# Nanobody mutations against an oxygen-regulated invasion protein

The target is an oxygen-regulated invasion protein from Gammaproteobacteria.

Target sequence: MRAHDQHMMSILYAPAGYAHMSHLPQALASGEIDCPKLRNLWFLRQGKLSHLPPAWQSDNETLLQMLSCWHLIPETAHLIGGYLMRSHLLKRAALLMSDPRLLAFISLPMPHRIALDPGDQNSMATTSCGLAFILSQFPGLPQALRQRLLLSFPAGMSIEPLPAGKTLNHINLLRMALTYAKHYY

Starting nanobody, numbered sequentially along the chain: QVQLVESGGRLVQTGGSLRLSCAASGDVPRTVLSGWFRQAPGKEREFVAAIRVSDGSTYYADSVAGRFTISRDNAKNTVALQMNSLKPEDTAIYYCAAIVRQEGGLAKRYWGQGTQVTVSS

Modelled complex:
């Protein structure tokens, strides 16, 4: 995929199509001014969003899958975080009753068995945990894409790094979660 | 397919008690969780209580813990909510819900149509 691909141009220069509304000032978020071009300009300027170099391209299959499913990344992060936190979530019936796709995903028999340690993750949201996992899988992700990835999530969301070594070589969890989000969304 | 029908909602006085019932029909054996939500006027639907079918574990929202008791009768495929020490803020439409496992590792949530509970002061 190249920087000039029309889908990539949409990610880079039309963040209003995917960015979480919490990043907007109230006048733009309330719908009083319904102007996608104004929202895009606001994101680009106020977010100080970096450019992707025109010569940039990638053949990383998992990155390309994530880019092709850009609108599904928040749900993907939710599924990943739920899987990583599954020992806590089985005690949180309110969340499971509200989200049957999450219950189904964390119940799937998966070949890898990573899980976060208990205790300190009680306050962590599934999306925060999942986003931290996704970021850990792409340490060389361009700043332009990293900034835009963060726009898909609520402003001010705390993203704590996952423990080192626990997330290495677990790219298949991301691939499975992307596939699951695409087929059940 | 699962169909859920609530009953038992009515007007009660503050401090009173009320028992809601939810009858389930259809593909009931695949049910994983059963529970109750409520929606007060002008508010979003909120979780009240749940029971896990496999082991009977119960879960409650903090606002109702100690006052409400959820139970399930597996023979009759019914889920009940015993509500004691009712307060005016418990006034809402109460919805029965069930999470039912589907083929292919999927799960789906089913709702009842709701039953009105009104707690007068």
């Amino acid at each position: 995929m190249r920087a000039h691909d029309q889908h990539m141009m949409s990610i880079l220069y039309a963040p209003a199509g995917y960015a979480h509304m919490s990043h907007l000032p109230q006048a733009l978020a309330s719908g009083e001014i319904d102007c996608p071009k104004l929202r895009n300009l606001w994101f680009l300027r106020q977010g100080k969003l970096s450019h992707l170099p025109p010569a940039w391209q990638s053949d990383n299959e998992t990155l390309l899958q994530m880019l092709s499913c850009w609108h599904l990344i928040p749900e993907t992060a939710h599924l990943i975080g739920g899987y990583l936190m599954r020992s806590h979530l089985l005690k949180r019936a309110a969340l499971l009753m509200s989200d049957p796709r999450l219950l189904a995903f964390i119940s799937l028999p998966m070949p890898h068995r990573i899980a976060l340690d208990p205790g300190d993750q009680n306050s962590m949201a599934t999306t925060s945990c999942g986003l931290a996992f996704i970021l850990s899988q792409f340490p060389g992700l361009p700043q332009a894409l990293r900034q835009r990835l963060l726009l898909s999530f609520p402003a001010g969301m705390s993203i704590e790094p996952l423990p080192a070594g626990k997330t290495l070589n677990h790219i298949n969890l991301l691939r499975m979660a992307l596939t699951y989000a695409k087929h059940y969304y | 397919q699962v169909q859920l029908v609530e009953s038992g909602g009515r007007l009660v006085q503050t401090g009173g008690s009320l028992r809601l019932s939810c009858a389930a029909s259809g593909d009931v054996p695949r049910t994983v969780l059963s529970g109750w939500f409520r929606q007060a006027p002008g508010k979003e639907r909120e979780f009240v209580a749940a029971i896990r079918v496999s082991d009977g574990s119960t879960y409650y929202a903090d606002s109702v813990a100690g006052r409400f008791t959820i139970s399930r009768d597996n023979a009759k495929n019914t889920v009940a909510l015993q509500m004691n020490s009712l307060k005016p803020e418990d006034t809402a439409i109460y919805y029965c819900a069930a999470i039912v496992r589907q083929e292919g590792g999927l799960a789906k949530r089913y709702w009842g149509q709701g039953t009105q509970v009104t707690v007068s002061s």

None of these binders has been made or assayed, and all structures and effects on binding are predictions.

## G105Y

With G105Y, in CDR3, predicted affinity falls. The original glycine only grazes target Ala104, Leu108 and Tyr180. A tyrosine could cover more of this nonpolar surface, but it also restricts the backbone. The variant has no reliable pose, so the cause of the loss is unclear, and the starting design remains the incumbent.

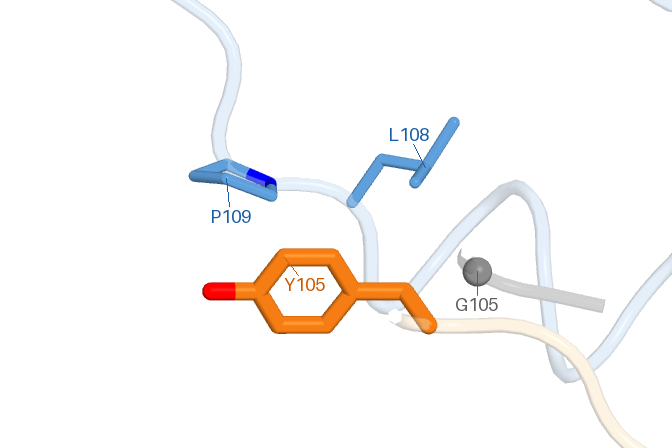
G105Y overlaid on the earlier pose near target Leu108 and Pro109, with the old side chain gray, the new one orange and target residues blue. Each close-up shows one of several predicted models, with close polar atoms joined by dashes; a bond that most other predictions lack is treated as absent in the text.

## S34G/Y59R/L106M

The calculation strongly disfavors S34G/Y59R/L106M. In the incumbent, CDR1 Ser34 brushes target Met97, CDR2 Tyr59 lies against Lys91 and Ala93, and CDR3 Leu106 rests on Tyr180 and Tyr184. An arginine near target Lys91 may be repelled, and methionine may fit the aromatic pair less snugly, but the variant's placement is too uncertain to test either idea.

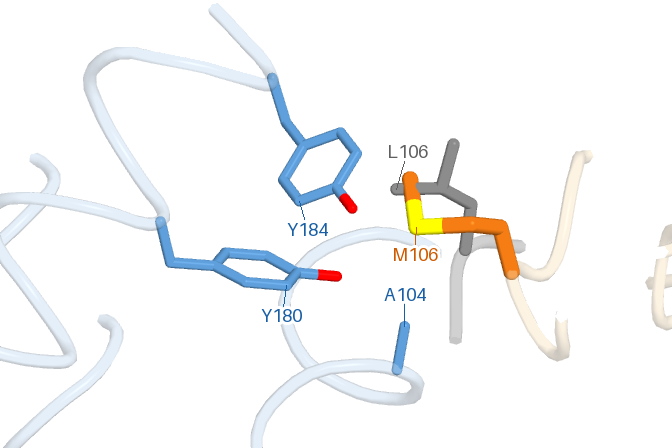
L106M superposed on the earlier pose, with target Ala104, Tyr180 and Tyr184.

## R101F/A107R/R109I

R101F/A107R/R109I, all in CDR3, is predicted to bind much more weakly. The incumbent's Arg101 hardly reaches target Ser107, while its Ala107 sits on Pro100. Its Arg109 does more, hydrogen bonding to the backbone of target Met97 and Ser98 and packing against Ser98 and Pro100. Isoleucine cannot supply those bonds, a plausible cost, although three changes and an unresolved pose leave the blame unassigned.

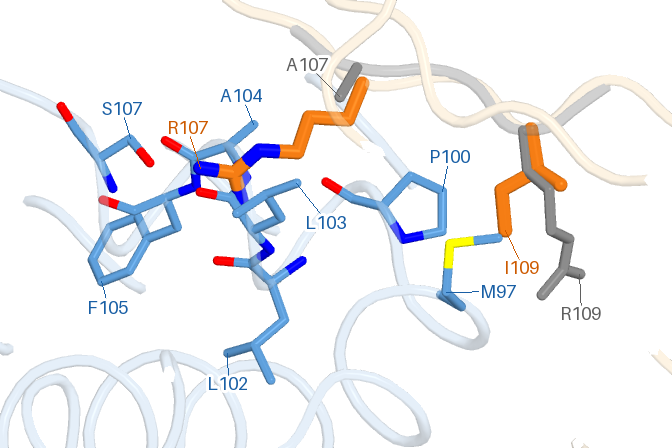
A107R and R109I placed on the earlier pose, with target Met97, Pro100, Leu103 and Ala104 among the residues drawn.

## R109K

The single mutation R109K underperforms in silico. Lysine keeps the positive charge but is shorter and lacks the flat guanidinium group, which can donate several hydrogen bonds at once. No dependable pose emerges, but the result suggests that the backbone of target Met97 and Ser98 needs arginine's geometry as well as any charge it brings.

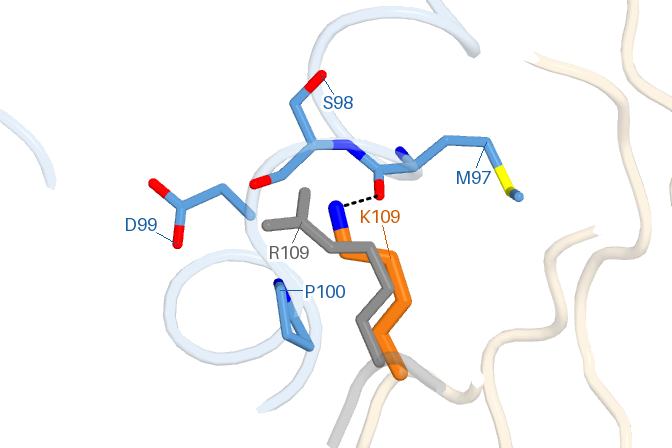
R109K beside target Met97, Ser98, Asp99 and Pro100.

## G105D

Predicted affinity falls sharply with G105D. Where glycine lightly met target Ala104, Leu108 and Tyr180, aspartate would bring a charge to a largely nonpolar patch. Stripping water from an unpaired carboxylate is costly, which may be why it fares worse than tyrosine did, though the modelled arrangement is again uncertain.

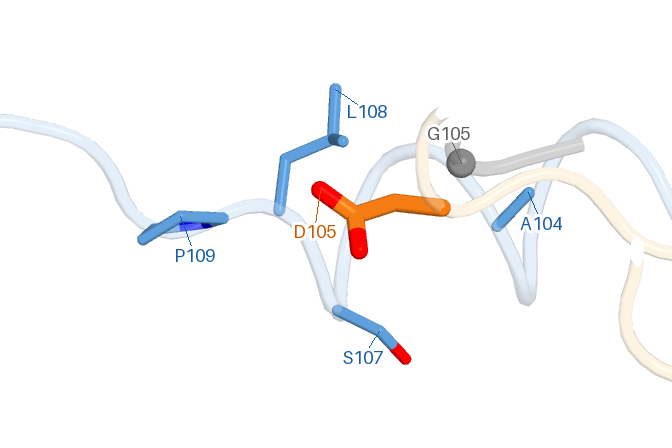
G105D overlaid on the earlier pose, near target Ala104, Ser107, Leu108 and Pro109.

## Y59D/G105Y/A107Y

Y59D/G105Y/A107Y is predicted to bind more tightly and becomes the incumbent. Binder Asp59 gives up the tyrosine's contact with target Lys91, but packs against Ala93 and Ala94 and hydrogen bonds to their backbone, as suits a small acceptor near the start of a helix. Tyr105 now covers target Leu108 and Pro109, and Tyr107 lies on Leu103 and Ala104, where alanine met Pro100. Binder Ala50 also gains target Ala93, while Arg109 stops packing on Ser98.

Since G105Y alone was disfavored, its effect appears to depend on its companions, or else they outweigh it. No single mutation can be credited.

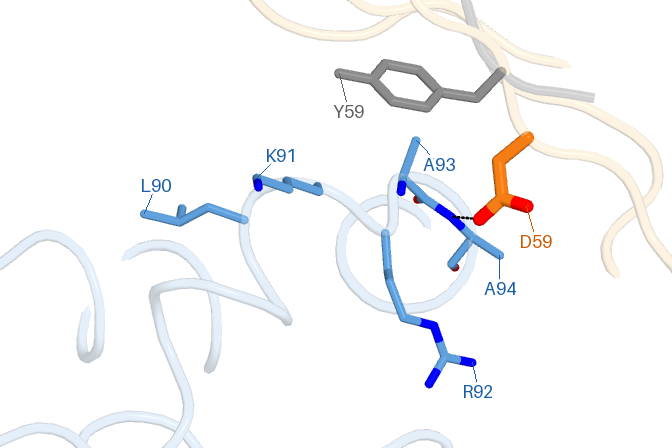
Y59D alongside target Leu90, Lys91, Arg92, Ala93 and Ala94.

## S34G/I99V/Y107E

The predicted effect of S34G/I99V/Y107E is strongly negative. Binder Ser34 has only marginal contact with target Met97, but CDR3 Ile99 packs on Met97 and Pro100, and Tyr107 covers Leu103 and Ala104. Valine shortens one hydrophobic contact, glutamate replaces another with a charge, and glycine may loosen the fold. Any of these could contribute, and the variant cannot be positioned with confidence.

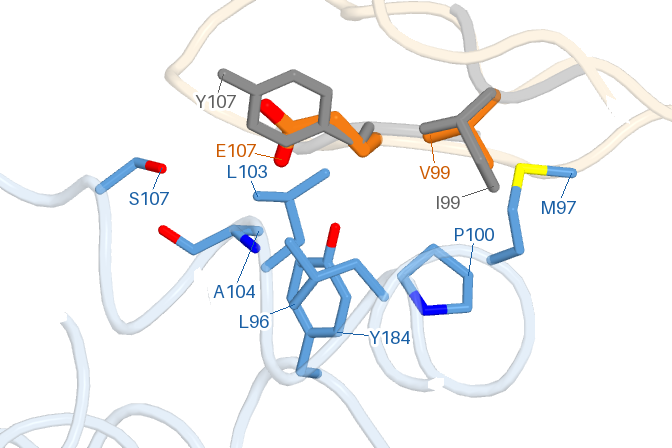
Y107E and I99V, with target Met97, Pro100, Leu103 and Ala104 among the surrounding residues.

## G104M

G104M leaves predicted affinity essentially unchanged. This CDR3 glycine has no persistent contact, whereas methionine reaches target Pro109. Three packing contacts disappear elsewhere: binder Ala50 with target Ala93, Asp59 with Ala94, and Arg109 with Pro100. The gain and losses may cancel, and the incumbent keeps its glycine.

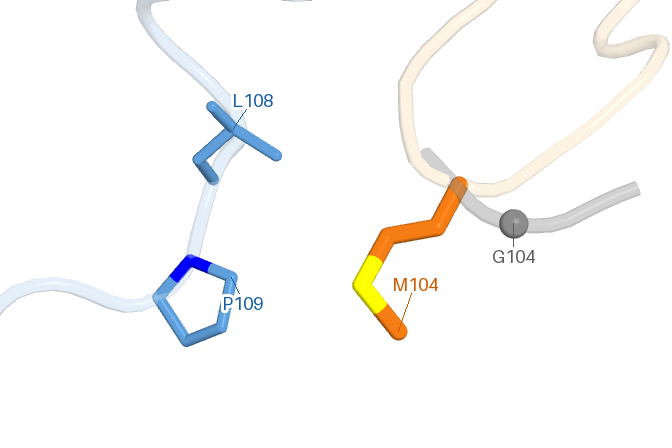
G104M next to target Leu108 and Pro109.

## L33S/I99F/R109M

L33S/I99F/R109M underperforms by a wide margin in silico. The incumbent's CDR1 Leu33 packs against target Ala93, Leu96 and Met97, and its Ile99 against Met97 and Pro100. Serine removes nonpolar surface, phenylalanine may crowd the site, and methionine cannot reproduce the hydrogen bonds of binder Arg109 to the target backbone. Without a trustworthy pose, these explanations remain inseparable.

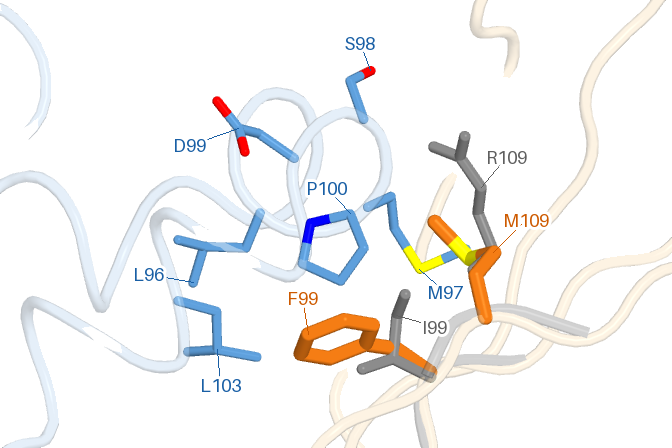
R109M and I99F superposed on the earlier pose, with target Leu96 through Pro100 and Leu103.

## L33I

L33I is disfavored by the calculation. Isoleucine retains leucine's contacts with target Leu96 and Met97 but loses Ala93, and binder Ala50 no longer packs on Met97. The two side chains are equal in size, so branching closer to the backbone probably disturbs the local fit. Binder Leu33 stays.

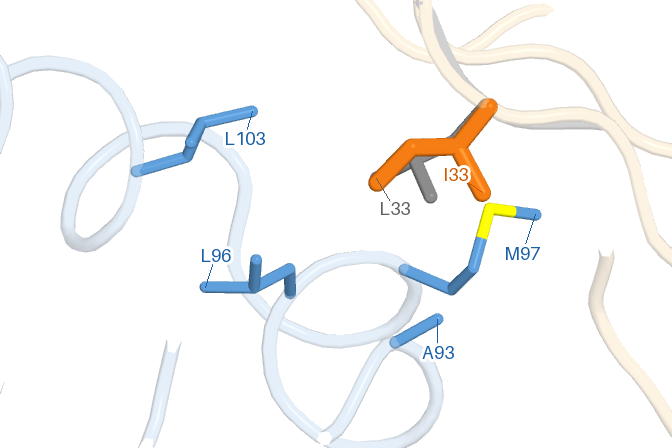
L33I with target Ala93, Leu96, Met97 and Leu103.

## T31I

The predicted effect of T31I is neutral. Neither threonine nor isoleucine at this CDR1 position holds a contact with the target, so the added hydrophobic surface apparently has nothing to bury itself against. The mutation is not carried forward.

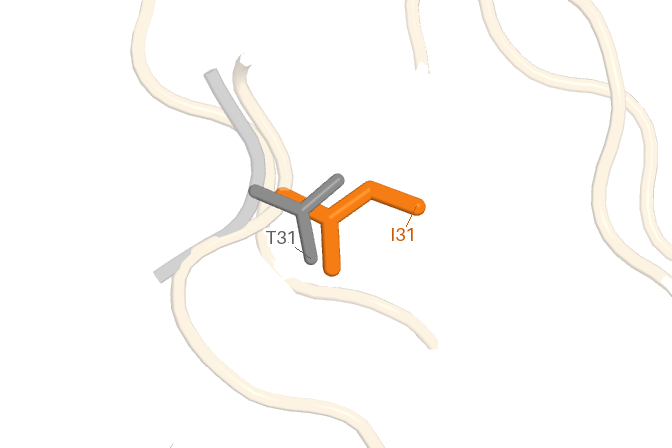
T31I, with no target residue near enough to be drawn.

## S34N/D59F/L106F

For S34N/D59F/L106F, predicted affinity falls steeply. Binder Ser34 is only a faint neighbor of target Met97, but phenylalanine at 59 forfeits the aspartate's hydrogen bonds to the backbone of Ala93 and Ala94. At 106, a rigid ring must replace the leucine resting on target Tyr184. Both changes are plausible liabilities, though neither is isolated and the pose is unreliable.

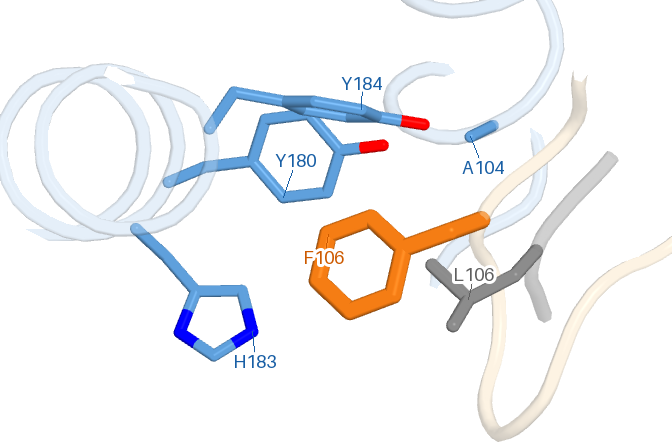
L106F near target Ala104, Tyr180, His183 and Tyr184.

## S34F

S34F performs about as well as the incumbent in silico. Despite its bulk, phenylalanine skims target Met97 just as serine does, suggesting that this side chain is not directed into the interface. The incumbent retains Ser34.

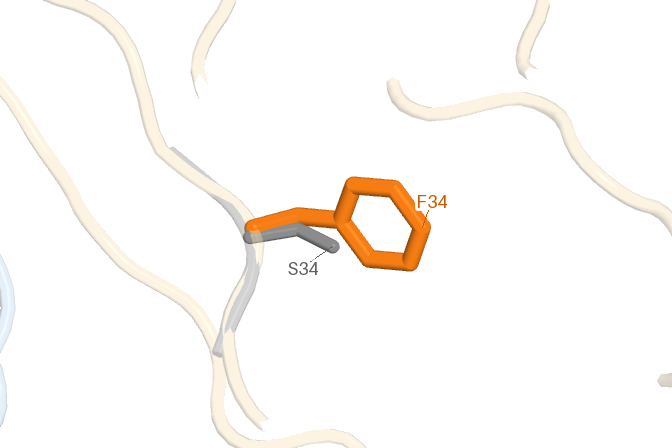
S34F, with no target residue within drawing distance.

## P29S/L33A/R52W

Predicted affinity rises with P29S/L33A/R52W, which replaces the incumbent. CDR1 position 29 has no lasting contact before or after. Binder Ala33 surrenders leucine's packing on target Ala93, Leu96 and Met97, keeping only a light touch on Met97. In CDR2, Trp52 preserves arginine's hydrogen bond to the backbone of target Leu90 and adds packing on Ala93, Leu96 and Leu103.

The indole thus takes over much of the surface that leucine vacates, suggesting a complementary exchange of bulk, although the mutations are not examined separately. Binder Phe47, Asp59 and Ile99 gain packing on target Ala93, Arg92 and Leu103, respectively. Asp59 loses its hold on Ala94, and Ala50 its contact with Ala93.

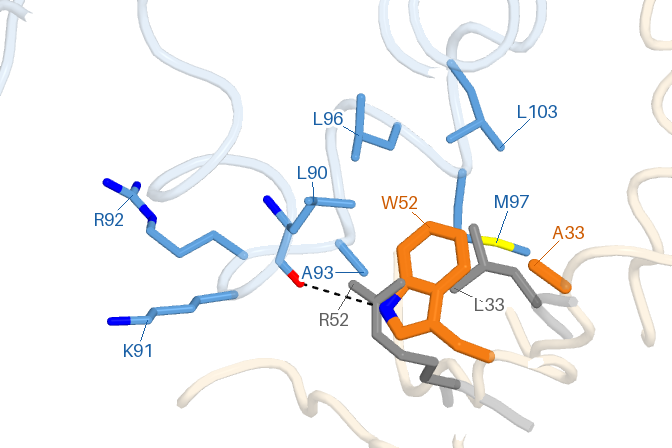
R52W and L33A, with target Leu90, Ala93, Leu96, Met97 and Leu103 among the residues shown.

## V32G/L106H/Y107S

V32G/L106H/Y107S is predicted to bind far more weakly. In the incumbent, CDR1 Val32 grazes target Leu103 and Leu106 packs on Tyr184. Binder Tyr107 now spans target Pro100, Leu103 and Ala104, and its backbone hydrogen bonds to Tyr184. All three replacements are smaller or more polar, so lost hydrophobic contact is a reasonable inference, though no convincing pose is available to support it.

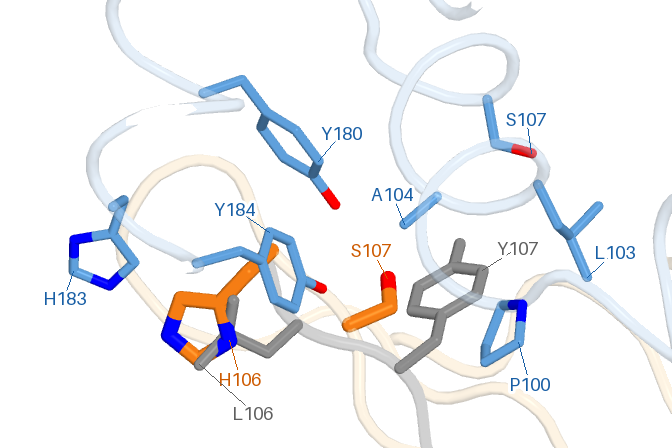
Y107S and L106H, with target Pro100, Leu103, Ala104, Tyr180 and Tyr184 among their neighbors.

## G104M in the Ala33/Trp52 background

Applied to the current incumbent, G104M is favored by the calculation and is retained. Where glycine had no stable contact, methionine packs on both target Leu108 and Pro109. Binder Tyr105 leaves Pro109 and gains Tyr184, and Asp59 forms a salt bridge with target Arg92. The same mutation was neutral earlier, so the intervening changes may have set a pose in which its flexible, nonpolar side chain fits better.

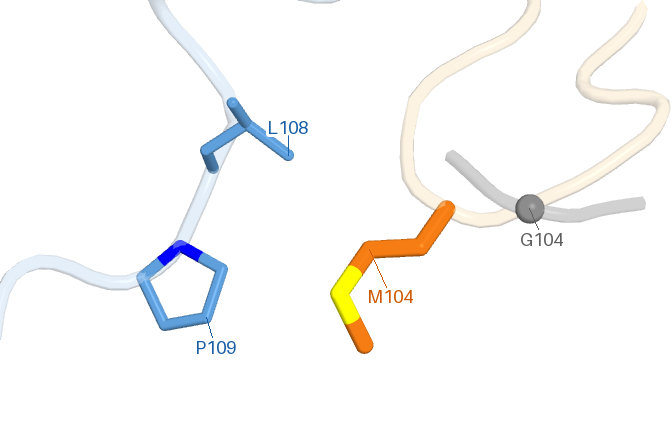
G104M beside target Leu108 and Pro109, with the previous binder overlaid on the new pose.

## The resulting design

The best design carries P29S/L33A/R52W/Y59D/G104M/G105Y/A107Y. It is predicted to bind much more tightly than the starting nanobody, and its interface is modelled with confidence.

Final sequence: QVQLVESGGRLVQTGGSLRLSCAASGDVSRTVASGWFRQAPGKEREFVAAIWVSDGSTDYADSVAGRFTISRDNAKNTVALQMNSLKPEDTAIYYCAAIVRQEMYLYKRYWGQGTQVTVSS

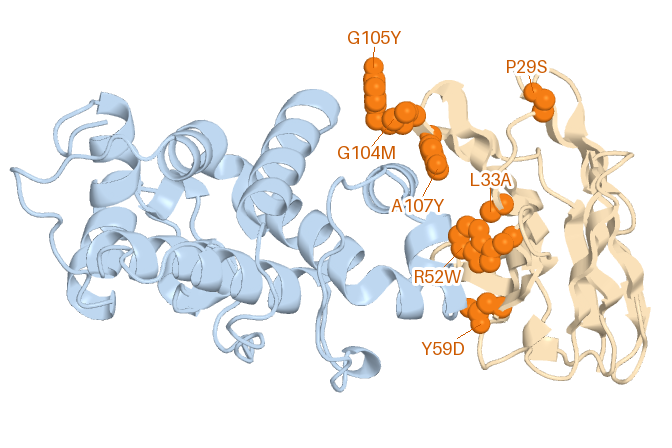
The whole final complex, with the target pale blue, the binder pale orange and side chains that differ from the start as orange spheres.

## What the target asks of a binder

The predictions favor broad nonpolar coverage of the helical surface from target Leu90 to Ser107. Target Met97 is central, contacted by the binder's framework Phe37 and Phe47 and by Ala50 and Ile99. Tryptophan at binder position 52, accompanied by a small residue at 33, covers target Leu90, Ala93, Leu96 and Leu103 while keeping a hydrogen bond to the backbone.

CDR3 extends this coverage with large hydrophobic or aromatic side chains. Met104 meets the target's Leu108–Pro109 loop, Tyr105 engages Tyr180 and Tyr184, Leu106 rests on Tyr184, and Tyr107 spans Pro100, Leu103, Ala104 and Ser107.

Two polar anchors complete the modelled interface. Binder Arg109 hydrogen bonds to the backbone of target Met97 and Ser98, and even lysine is a poorer substitute. Binder Asp59 bonds to the backbone of target Ala93 and, together with framework Asp62, forms salt bridges to Arg92.

The calculations argue against aspartate at binder position 105, isoleucine at 33 and replacing Arg109. Less directly, since the evidence comes from combined mutations, they discourage changing Ile99 or Leu106 and placing charged or small polar residues at 107. Added bulk at 31 or 34 brings no predicted gain, while the results at 104 and 105 show that a mutation is best judged in the design that will carry it.